Client: What is the target, and where does the binder sit on it?

Consultant: It is a TIR domain-containing protein of the CD-NTase-associated protein 12/Pycsar effector family, from Bacteroidota. The site is an exposed strand with its neighboring helices and loops. Our 80-residue minibinder lays its first strand alongside that strand and rests its second helix nearby. All the structures and shifts in binding here come from computation, not measurement.

Client: Here is the target sequence: MHTLLLYIQVRKSPMEVRYQNPLHQIIHQEGWSANFVTYDIDNYSESLILNQLKVAISNATEIFVLIDAEPAPNLGGVGNIVSILADKSSKVRIRLEGGHTILEKYMSVFSYQKSVVNTHEMQKIETILDKIYPK

And here is the starting binder: MSERYKDFYGNIKLPDGRTYWIRVRYRRMEDATPDDVTVELDGRRLTEEEIVDLIARPDVSEMVKARLSVVLQLRERLRQ

Here is the predicted structure of the unmutated complex.
């Protein structure tokens, strides 16, 4: 079983999708004890990728999600993925950066379940992300 | 030249007890070729035969096998 690190982008156009995955960059550092598998998707991702991600979500023991969102008019397949994650909230830790009205509604579903996934490694990831996304 | 590859990165535990880092890369489809969809193990690009061999191993997790299979499926799609 693996810990799934899921990066989700919501962008206003396909040309604005970034191909650098911050979660991948974090785990490239030495010293991690967990078996991490990363996925990245965006609101323009194809169904082949999304279907494989659904399998990974089902099989993972823990999931950390970073969403980096702009107020784009179209969520594409991201809405369905977030809905699936909400159904499995007991193993999901999720962080939203930026803003999107629909995604913010989903985040309220997670608000009473936050930090259910709270391992040392998840806390370390959050600390690194706080430096990348300062408040 | 814009960067168009998408990555994932994961561990493979092999029978020798070693953990290997594996990288699956692909480009957006509109201008991609089969050579743009790659798997790297410790920085070395794997051949399709090596990818198939990894998928056949019982000690590779189903999550990693699924990601490797996507590489083969995307390459086949791009050949057509």
């Amino acid at each position: 079983m693996h810990t799934l690190l899921l990066y989700i982008q919501v962008r206003k156009s396909p040309m604005e999708v970034r191909y650098q995955n911050p979660l991948h960059q974090i785990i490239h550092q030495e010293g991690w004890s967990a078996n991490f598998v990363t996925y990245d998707i965006d609101n323009y991702s194809e169904s082949l990728i999304l279907n494989q991600l659904k399998v990974a979500i089902s099989n993972a023991t823990e999931i950390f999600v970073l969403i980096d969102a702009e107020p784009a008019p179209n969520l594409g397949g991201v809405g369905n993925i977030v809905s699936i994650l909400a159904d499995k909230s007991s193993k999901v830790r999720i962080r939203l950066e930026g803003g999107h009205t629909i995604l913010e509604k989903y985040m309220s579903v997670f608000s009473y379940q936050k930090s259910v996934v709270n391992t040392h490694e998840m806390q370390k990831i959050e600390t690194i992300l706080d430096k990348i996304y300062p408040k | 030249m814009s960067e168009r590859y998408k990555d994932f990165y994961g561990n493979i535990k092999l029978p020798d007890g070693r953990t290997y880092w594996i990288r699956v890369r692909y480009r957006r489809m509109e201008d991609a070729t089969p050579d743009d969809v790659t798997v790297e193990l410790d920085g070395r690009r794997l051949t399709e035969e090596e990818i198939v061999d990894l998928i056949a191993r019982p000690d590779v997790s189903e999550m990693v096998k699924a990601r490797l299979s996507v590489v083969l499926q995307l390459r086949e799609r791009l050949r057509q």

Each mutant is made from the incumbent, the best design so far, and compared with it. Give a verdict on N11L+V70L: tighter, looser, or same binding?

Consultant: The binder's Asn11, on its first strand, hydrogen-bonds to the backbone of the target's Ala34 and Phe36. Val70, on its second helix, rests against the target's Gln52. The prediction is tighter, so this mutant becomes the incumbent. Leu11 only grazes the target's Ala34, Asn35 and Phe36, while Leu70 reaches Leu48 and Ile49 as well as Gln52. The longer side chain plausibly covers that greasy patch better, though neither change can be credited separately.

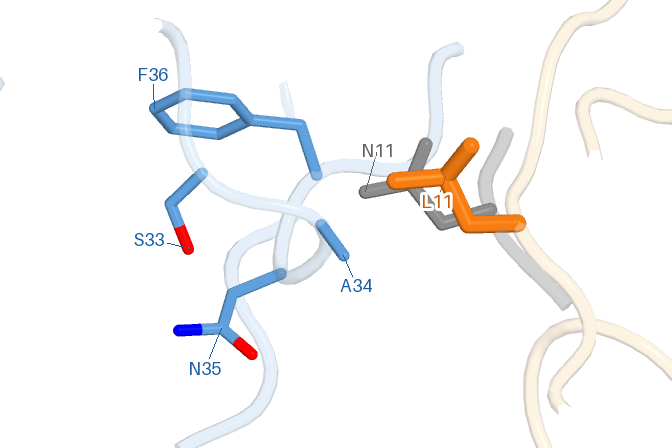
N11L beside the target's Ser33, Ala34, Asn35 and Phe36, with the old side chain gray, the new one orange and target residues blue. In every panel, a dashed line is a polar contact in that particular model; the text follows the consensus of the predictions, so the two can differ.

Client: Is binding to the target worse or better with E3L+Y9F?

Consultant: The binder's Glu3, in a loop, skims the target's Tyr19. Tyr9, on the first strand, lies against the target's His24 and Ile27 and hydrogen-bonds through its backbone to Thr38. Binding is predicted to be worse. The mutant has no reliable placement on the target, and the loss of a charge can't be separated here from the loss of a hydroxyl.

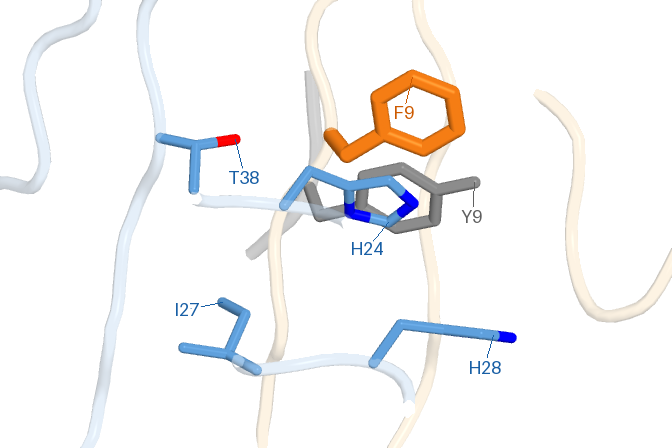
Y9F with the target's His24, Ile27, His28 and Thr38.

Client: I'm worried K6S+Y26F might wreck binding. Should I be?

Consultant: The binder's Lys6, on the first strand, forms salt bridges with the target's Asp40 and Asp42 and leans on Tyr19. Tyr26, on the second strand, meets the target's Ile49. Yes, binding is predicted to worsen sharply, and the complex becomes uncertain. Serine is too short and uncharged to replace those salt bridges, although the missing tyrosine hydroxyl may also matter.

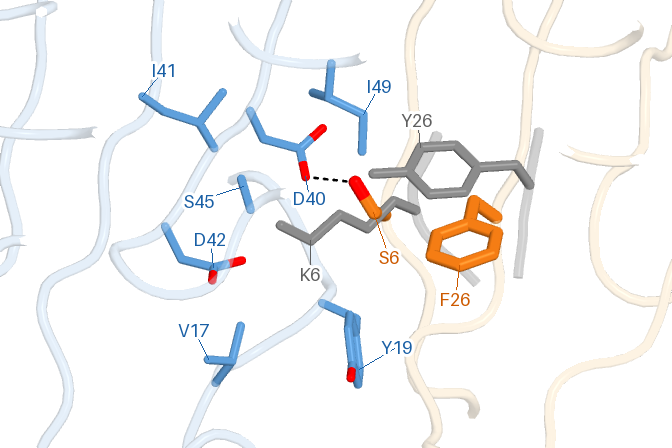
K6S and Y26F near the target's Tyr19, Asp40, Asp42 and Ile49.

Client: Verdict on R4F?

Consultant: The binder's Arg4 sits in a loop, just brushing the target's Met15 and Tyr19. The change is predicted to be highly detrimental, with no dependable binding arrangement. Such faint contacts don't explain so large a drop.

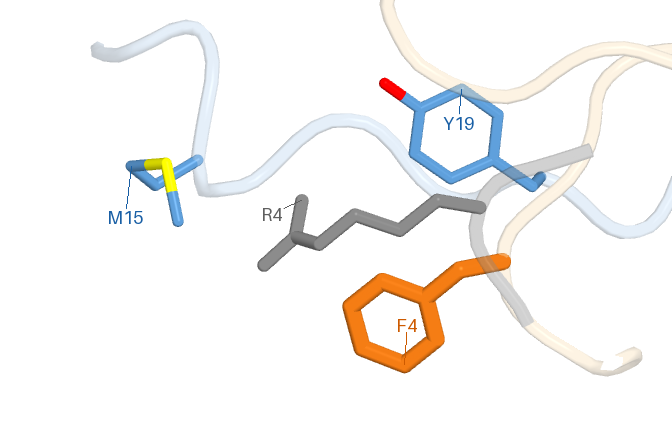
R4F beside the target's Met15 and Tyr19.

Client: And R4Y+L11F: tighter, looser, or the same?

Consultant: The binder's Arg4 is at the fringe of the target's Met15 and Tyr19, and Leu11 lightly touches the target's Ala34 through Phe36. Much looser, by prediction, and where the binder sits is unclear. An aromatic ring at position 4 has already fared badly alone, so this says little about Phe11.

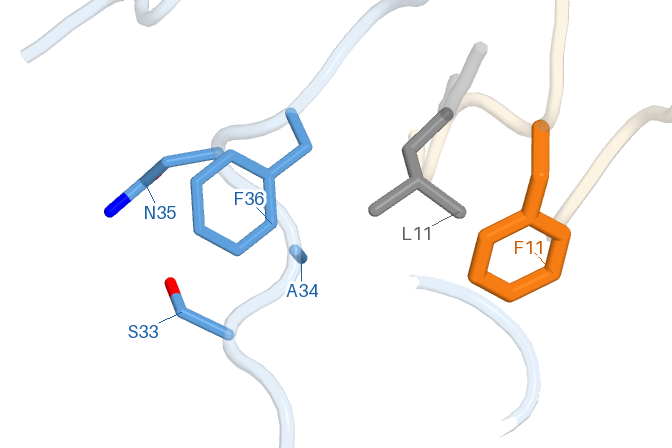
L11F, laid onto the earlier design's pose, with the target's Ser33, Ala34, Asn35 and Phe36.

Client: Is binding worse or better with L70Y?

Consultant: The binder's Leu70 nestles against the target's Leu48, Ile49 and Gln52. The expected binding is far worse, and no convincing complex emerges. Valine and leucine both fit here, so I infer that the space suits a modest aliphatic group and a long, rigid ring crowds it.

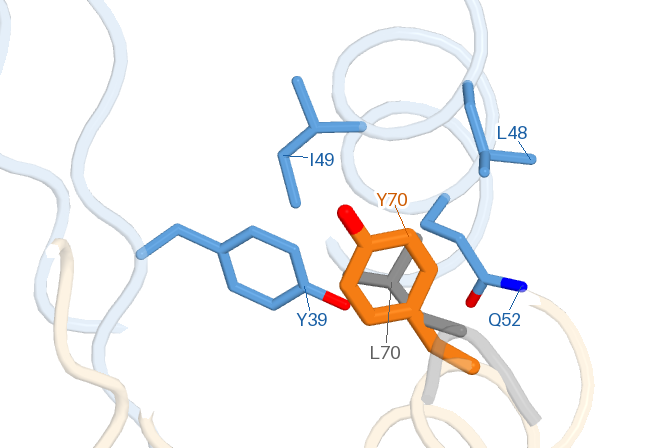
L70Y among the target's Tyr39, Leu48, Ile49 and Gln52.

Client: Should I worry about K6S on its own?

Consultant: The binder's Lys6 pairs its positive charge with the target's Asp40 and Asp42. Yes, binding is predicted to weaken, leaving the docking in doubt. Losing the salt bridges is the likely cause. The drop is smaller than with K6S+Y26F, which suggests that Y26F does harm too, at least alongside Ser6.

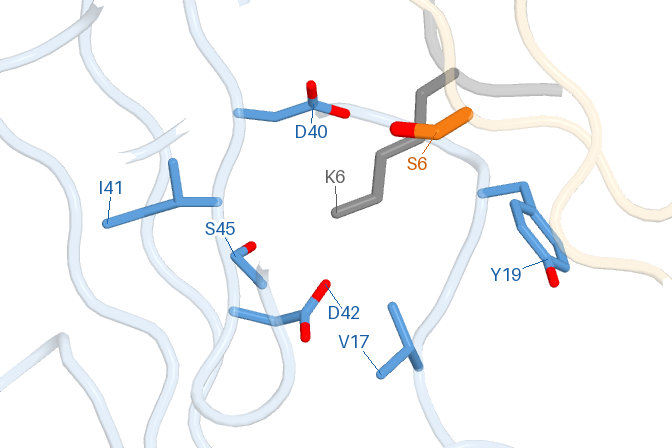
K6S with the target's Tyr19, Asp40 and Asp42.

Client: Your verdict on E3R+A66F?

Consultant: The binder's Glu3 hardly meets the target's Tyr19, and Ala66, on the second helix, grazes the target's Gln52 and Val55. Strongly detrimental, the prediction says, with no trustworthy fit. A phenyl ring may be too large between the two helices, but the charge reversal at position 3 could also be responsible.

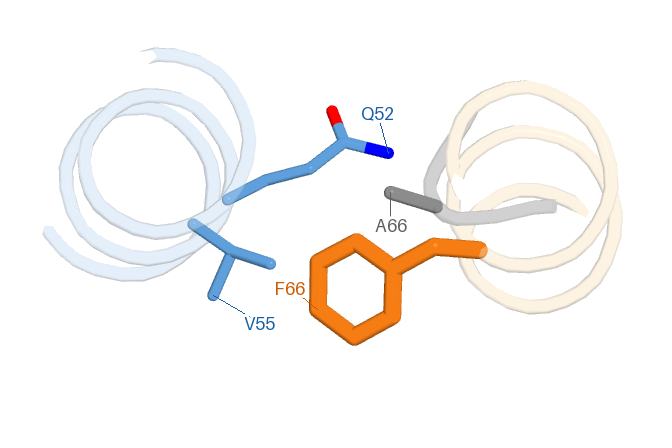
A66F facing the target's Gln52 and Val55.

Client: Does R4L give tighter, looser, or the same binding?

Consultant: Again the binder's Arg4 has only glancing contact with the target's Met15 and Tyr19. Predicted binding is much looser, without a settled position. Since leucine fares like phenylalanine, ring shape is probably not the issue. Arginine's charge may help near the target's aspartates, or its polarity may suit an exposed loop, but the contacts establish neither.

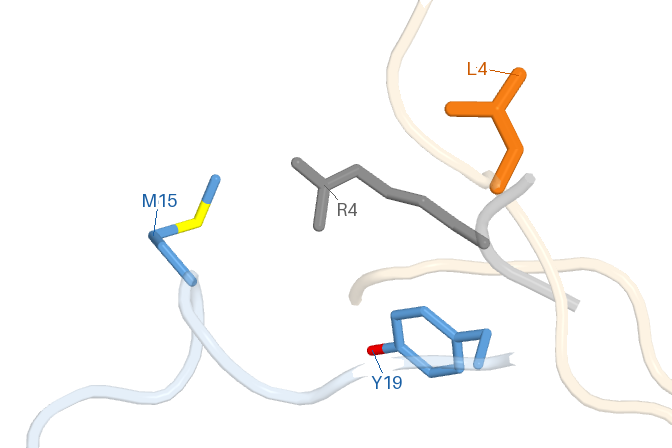
R4L beside the target's Met15 and Tyr19.

Client: Worse or better with L74K?

Consultant: The binder's Leu74, on the second helix, covers the target's Leu48 and Ile49. Binding is computed to be far worse, and the arrangement is unresolved. Lysine probably brings a charge onto a patch that prefers hydrocarbon, and the target's nearby Glu46 apparently doesn't compensate.

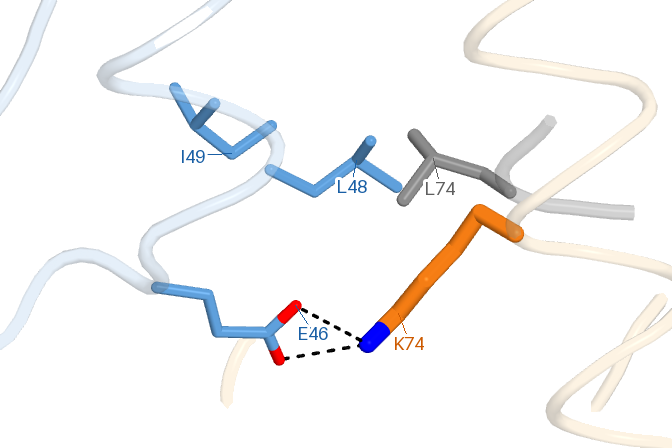
L74K near the target's Glu46, Leu48 and Ile49.

Client: I'm worried L11P might wreck binding. Should I be?

Consultant: The binder's Leu11 runs lightly past the target's Ala34, Asn35 and Phe36. Yes, weaker binding is expected, with no clear seat on the target. Proline lacks a backbone NH and fits poorly in strands, so it may disturb the pairing with the target's strand.

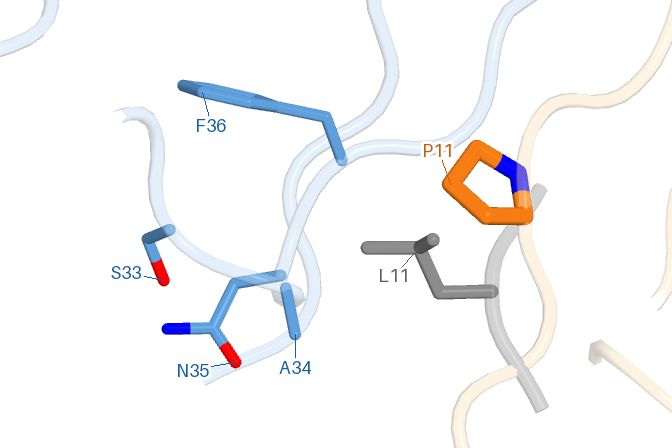
L11P, laid onto the earlier design's pose, beside the target's Ser33, Ala34, Asn35 and Phe36.

Client: Verdict on K6R+F8L?

Consultant: The binder's Lys6 bridges the target's Asp40 and Asp42, while Phe8, on the same strand, rests on the target's Tyr39. The pair is predicted to be detrimental, and the geometry is uncertain. Arginine keeps the charge but alters its shape, and leucine gives up an aromatic contact. Either could account for the loss.

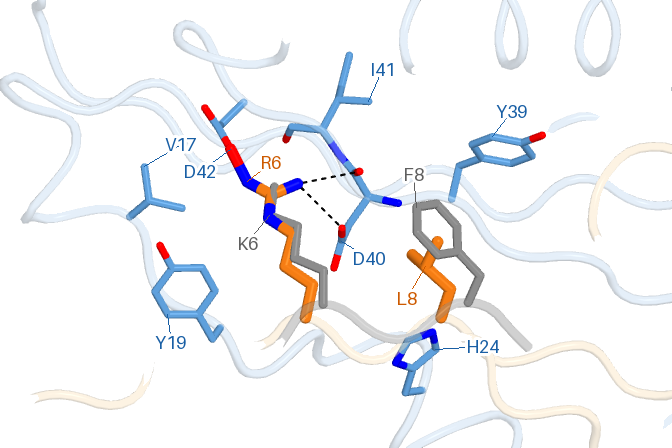
K6R and F8L with the target's Tyr19, Tyr39, Asp40 and Asp42.

Client: Give a verdict on F8D: tighter, looser, or the same?

Consultant: The ring of the binder's Phe8 lies against the target's Tyr39. Looser, in the prediction, with no firm placement. Aspartate offers little surface for that packing and would put a negative charge near the target's Asp40, both plausible costs.

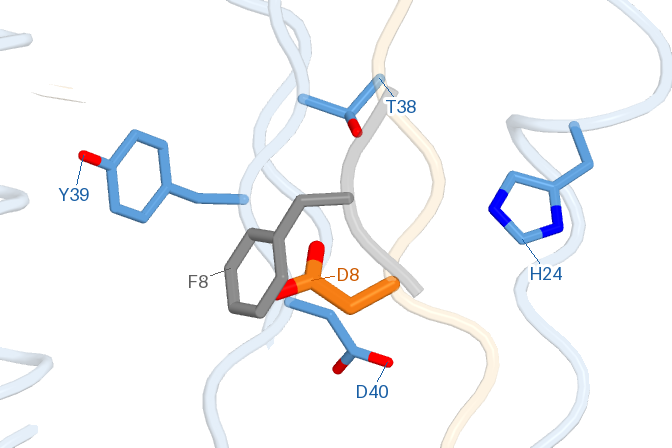
F8D near the target's His24, Thr38, Tyr39 and Asp40.

Client: Is binding worse or better with G10M?

Consultant: The binder's Gly10, in the first strand, just touches the target's Phe36 and Val37. Modelled binding is much worse, and no credible complex forms. Glycine has no side chain, so it may permit a close approach of the strands that methionine obstructs.

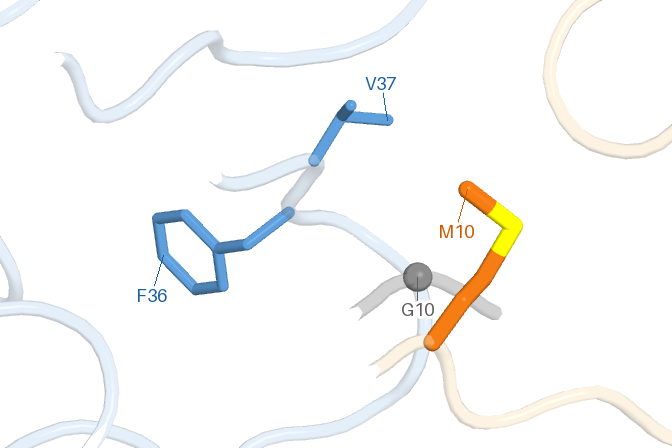
G10M beside the target's Phe36 and Val37.

Client: Should M63D worry me?

Consultant: The binder's Met63, on the second helix, tucks among the target's His2, Leu4, Val37 and Ala60. Yes, binding is predicted to suffer, and the binder's position becomes doubtful. A short, charged aspartate would probably underfill this mostly nonpolar hollow and be costly to take out of water.

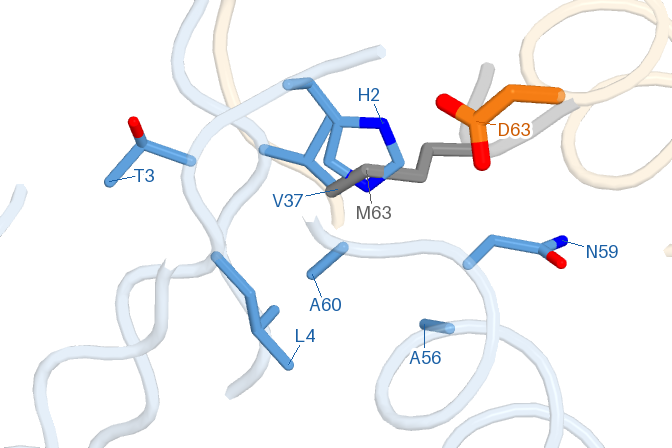
M63D surrounded by the target's His2, Leu4, Val37, Ala56, Asn59 and Ala60.

Client: Verdict on R4W+R67D?

Consultant: The binder's Arg4 skims the target's Met15 and Tyr19. Arg67, on the second helix, hydrogen-bonds to the backbone of the target's Thr38 and lies against Tyr39. The predicted effect is severely detrimental, with no reliable structure for the complex. Other replacements of Arg4 do as badly alone, so Asp67's share is unknown.

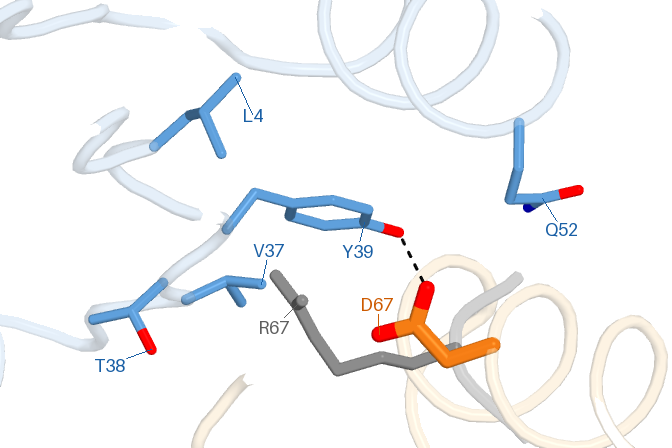
R67D with the target's Leu4, Val37, Thr38, Tyr39 and Gln52.

Client: Tighter, looser, or the same with W21D?

Consultant: The binder's Trp21, on the second strand, presses against the target's Ile27. Binding is expected to be looser, and the fit is undetermined. Swapping a broad ring for a small acid likely removes hydrophobic cover from Ile27, and may also unsettle the binder's own sheet.

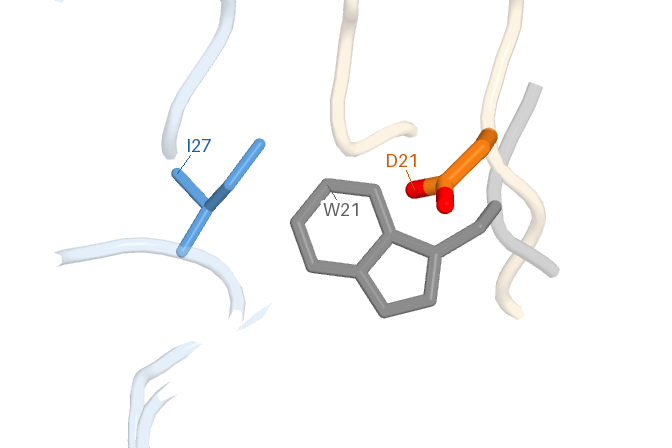
W21D, laid onto the earlier design's pose, beside the target's Ile27.

Client: Is binding worse or better with Y9F alone?

Consultant: The binder's Tyr9 sets its ring against the target's His24 and Ile27, with its backbone bonded to Thr38. Worse, according to the prediction, and the docking is unsure. So Y9F costs something even without E3L. The hydroxyl seems to matter, but the contacts don't show why, since phenylalanine could keep both the ring packing and the backbone bonds.

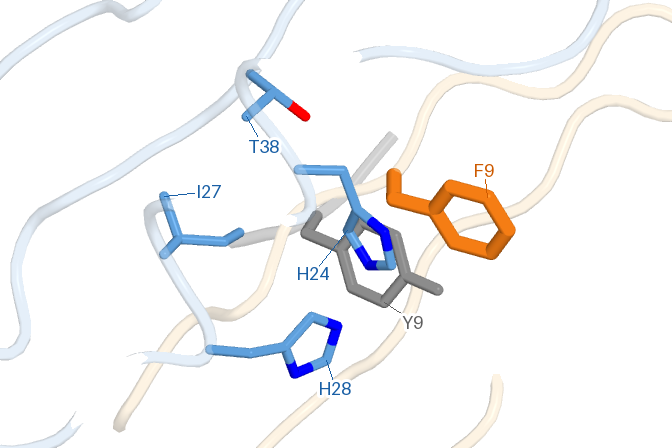
Y9F beside the target's His24, Ile27, His28 and Thr38.

Client: I'm worried R67M might wreck binding. Should I be?

Consultant: The binder's Arg67 donates a hydrogen bond to the backbone of the target's Thr38 and rests on Tyr39. No, it is predicted to enhance binding greatly, and this mutant becomes the incumbent. Met67 trades those contacts for packing against the target's Val37. Elsewhere, the binder's Phe8 gains the target's Ile49 and Glu62 gains Asn59, while Met63 loses Leu4. My inference is that a flexible, uncharged side chain suits this enclosed spot, sparing the cost of burying a charge and letting its neighbors settle.

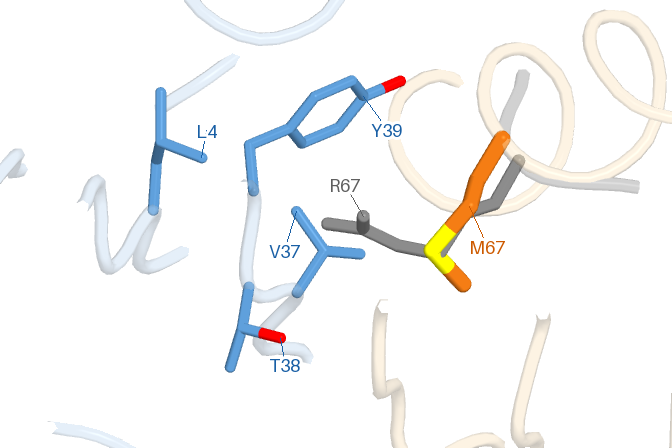
R67M with the target's Leu4, Val37, Thr38 and Tyr39.

Client: Which design is best overall?

Consultant: The one carrying N11L+R67M+V70L. Its predicted binding is far better than the starting design's, and its interface is modelled with confidence.

Its sequence is: MSERYKDFYGLIKLPDGRTYWIRVRYRRMEDATPDDVTVELDGRRLTEEEIVDLIARPDVSEMVKAMLSLVLQLRERLRQ

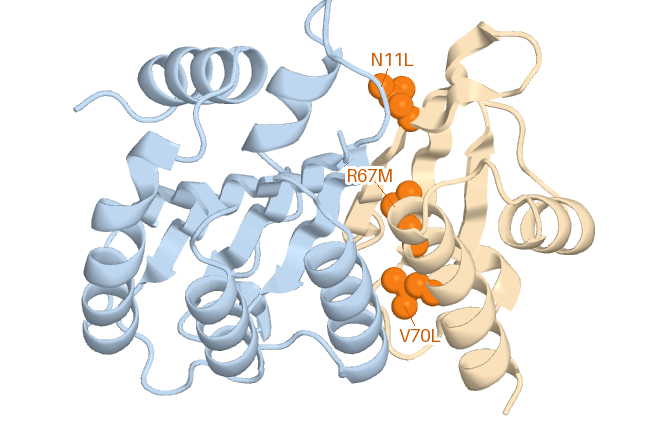
The whole final complex, with the target pale blue, the binder pale orange and the side chains that differ from the start as orange spheres.

Client: So what does this target want from a binder?

Consultant: The predictions favor a paired strand with nonpolar packing beside it and complementary charges at the edges. In the best design, the backbones of the binder's Tyr9 and Leu11 bond to the target's Thr38 and Phe36. Along that strand they favor tyrosine at 9, glycine at 10 and no proline at 11. The binder's Phe8 covers the target's Tyr39 and Ile49, and Trp21 covers Ile27 and Phe36; aspartate suits neither position.

On the binder's second helix, they favor medium-sized hydrophobic side chains: methionines at 63 and 67 around the target's Val37, and leucines at 70 and 74 over Leu48. Methionine at 67 is the only gain traced to a single change.

At the edges, the binder's Lys6 pairs with the target's Asp40 and Asp42, and the predictions favor keeping Arg4 despite its modest contacts. The binder's Arg28 and Arg77 also form salt bridges, with the target's Asp42 and Glu46, though no mutant tests them. The things to avoid are charges in the nonpolar center, bulky side chains at binder positions 10 and 70, and hydrophobic replacements for Arg4.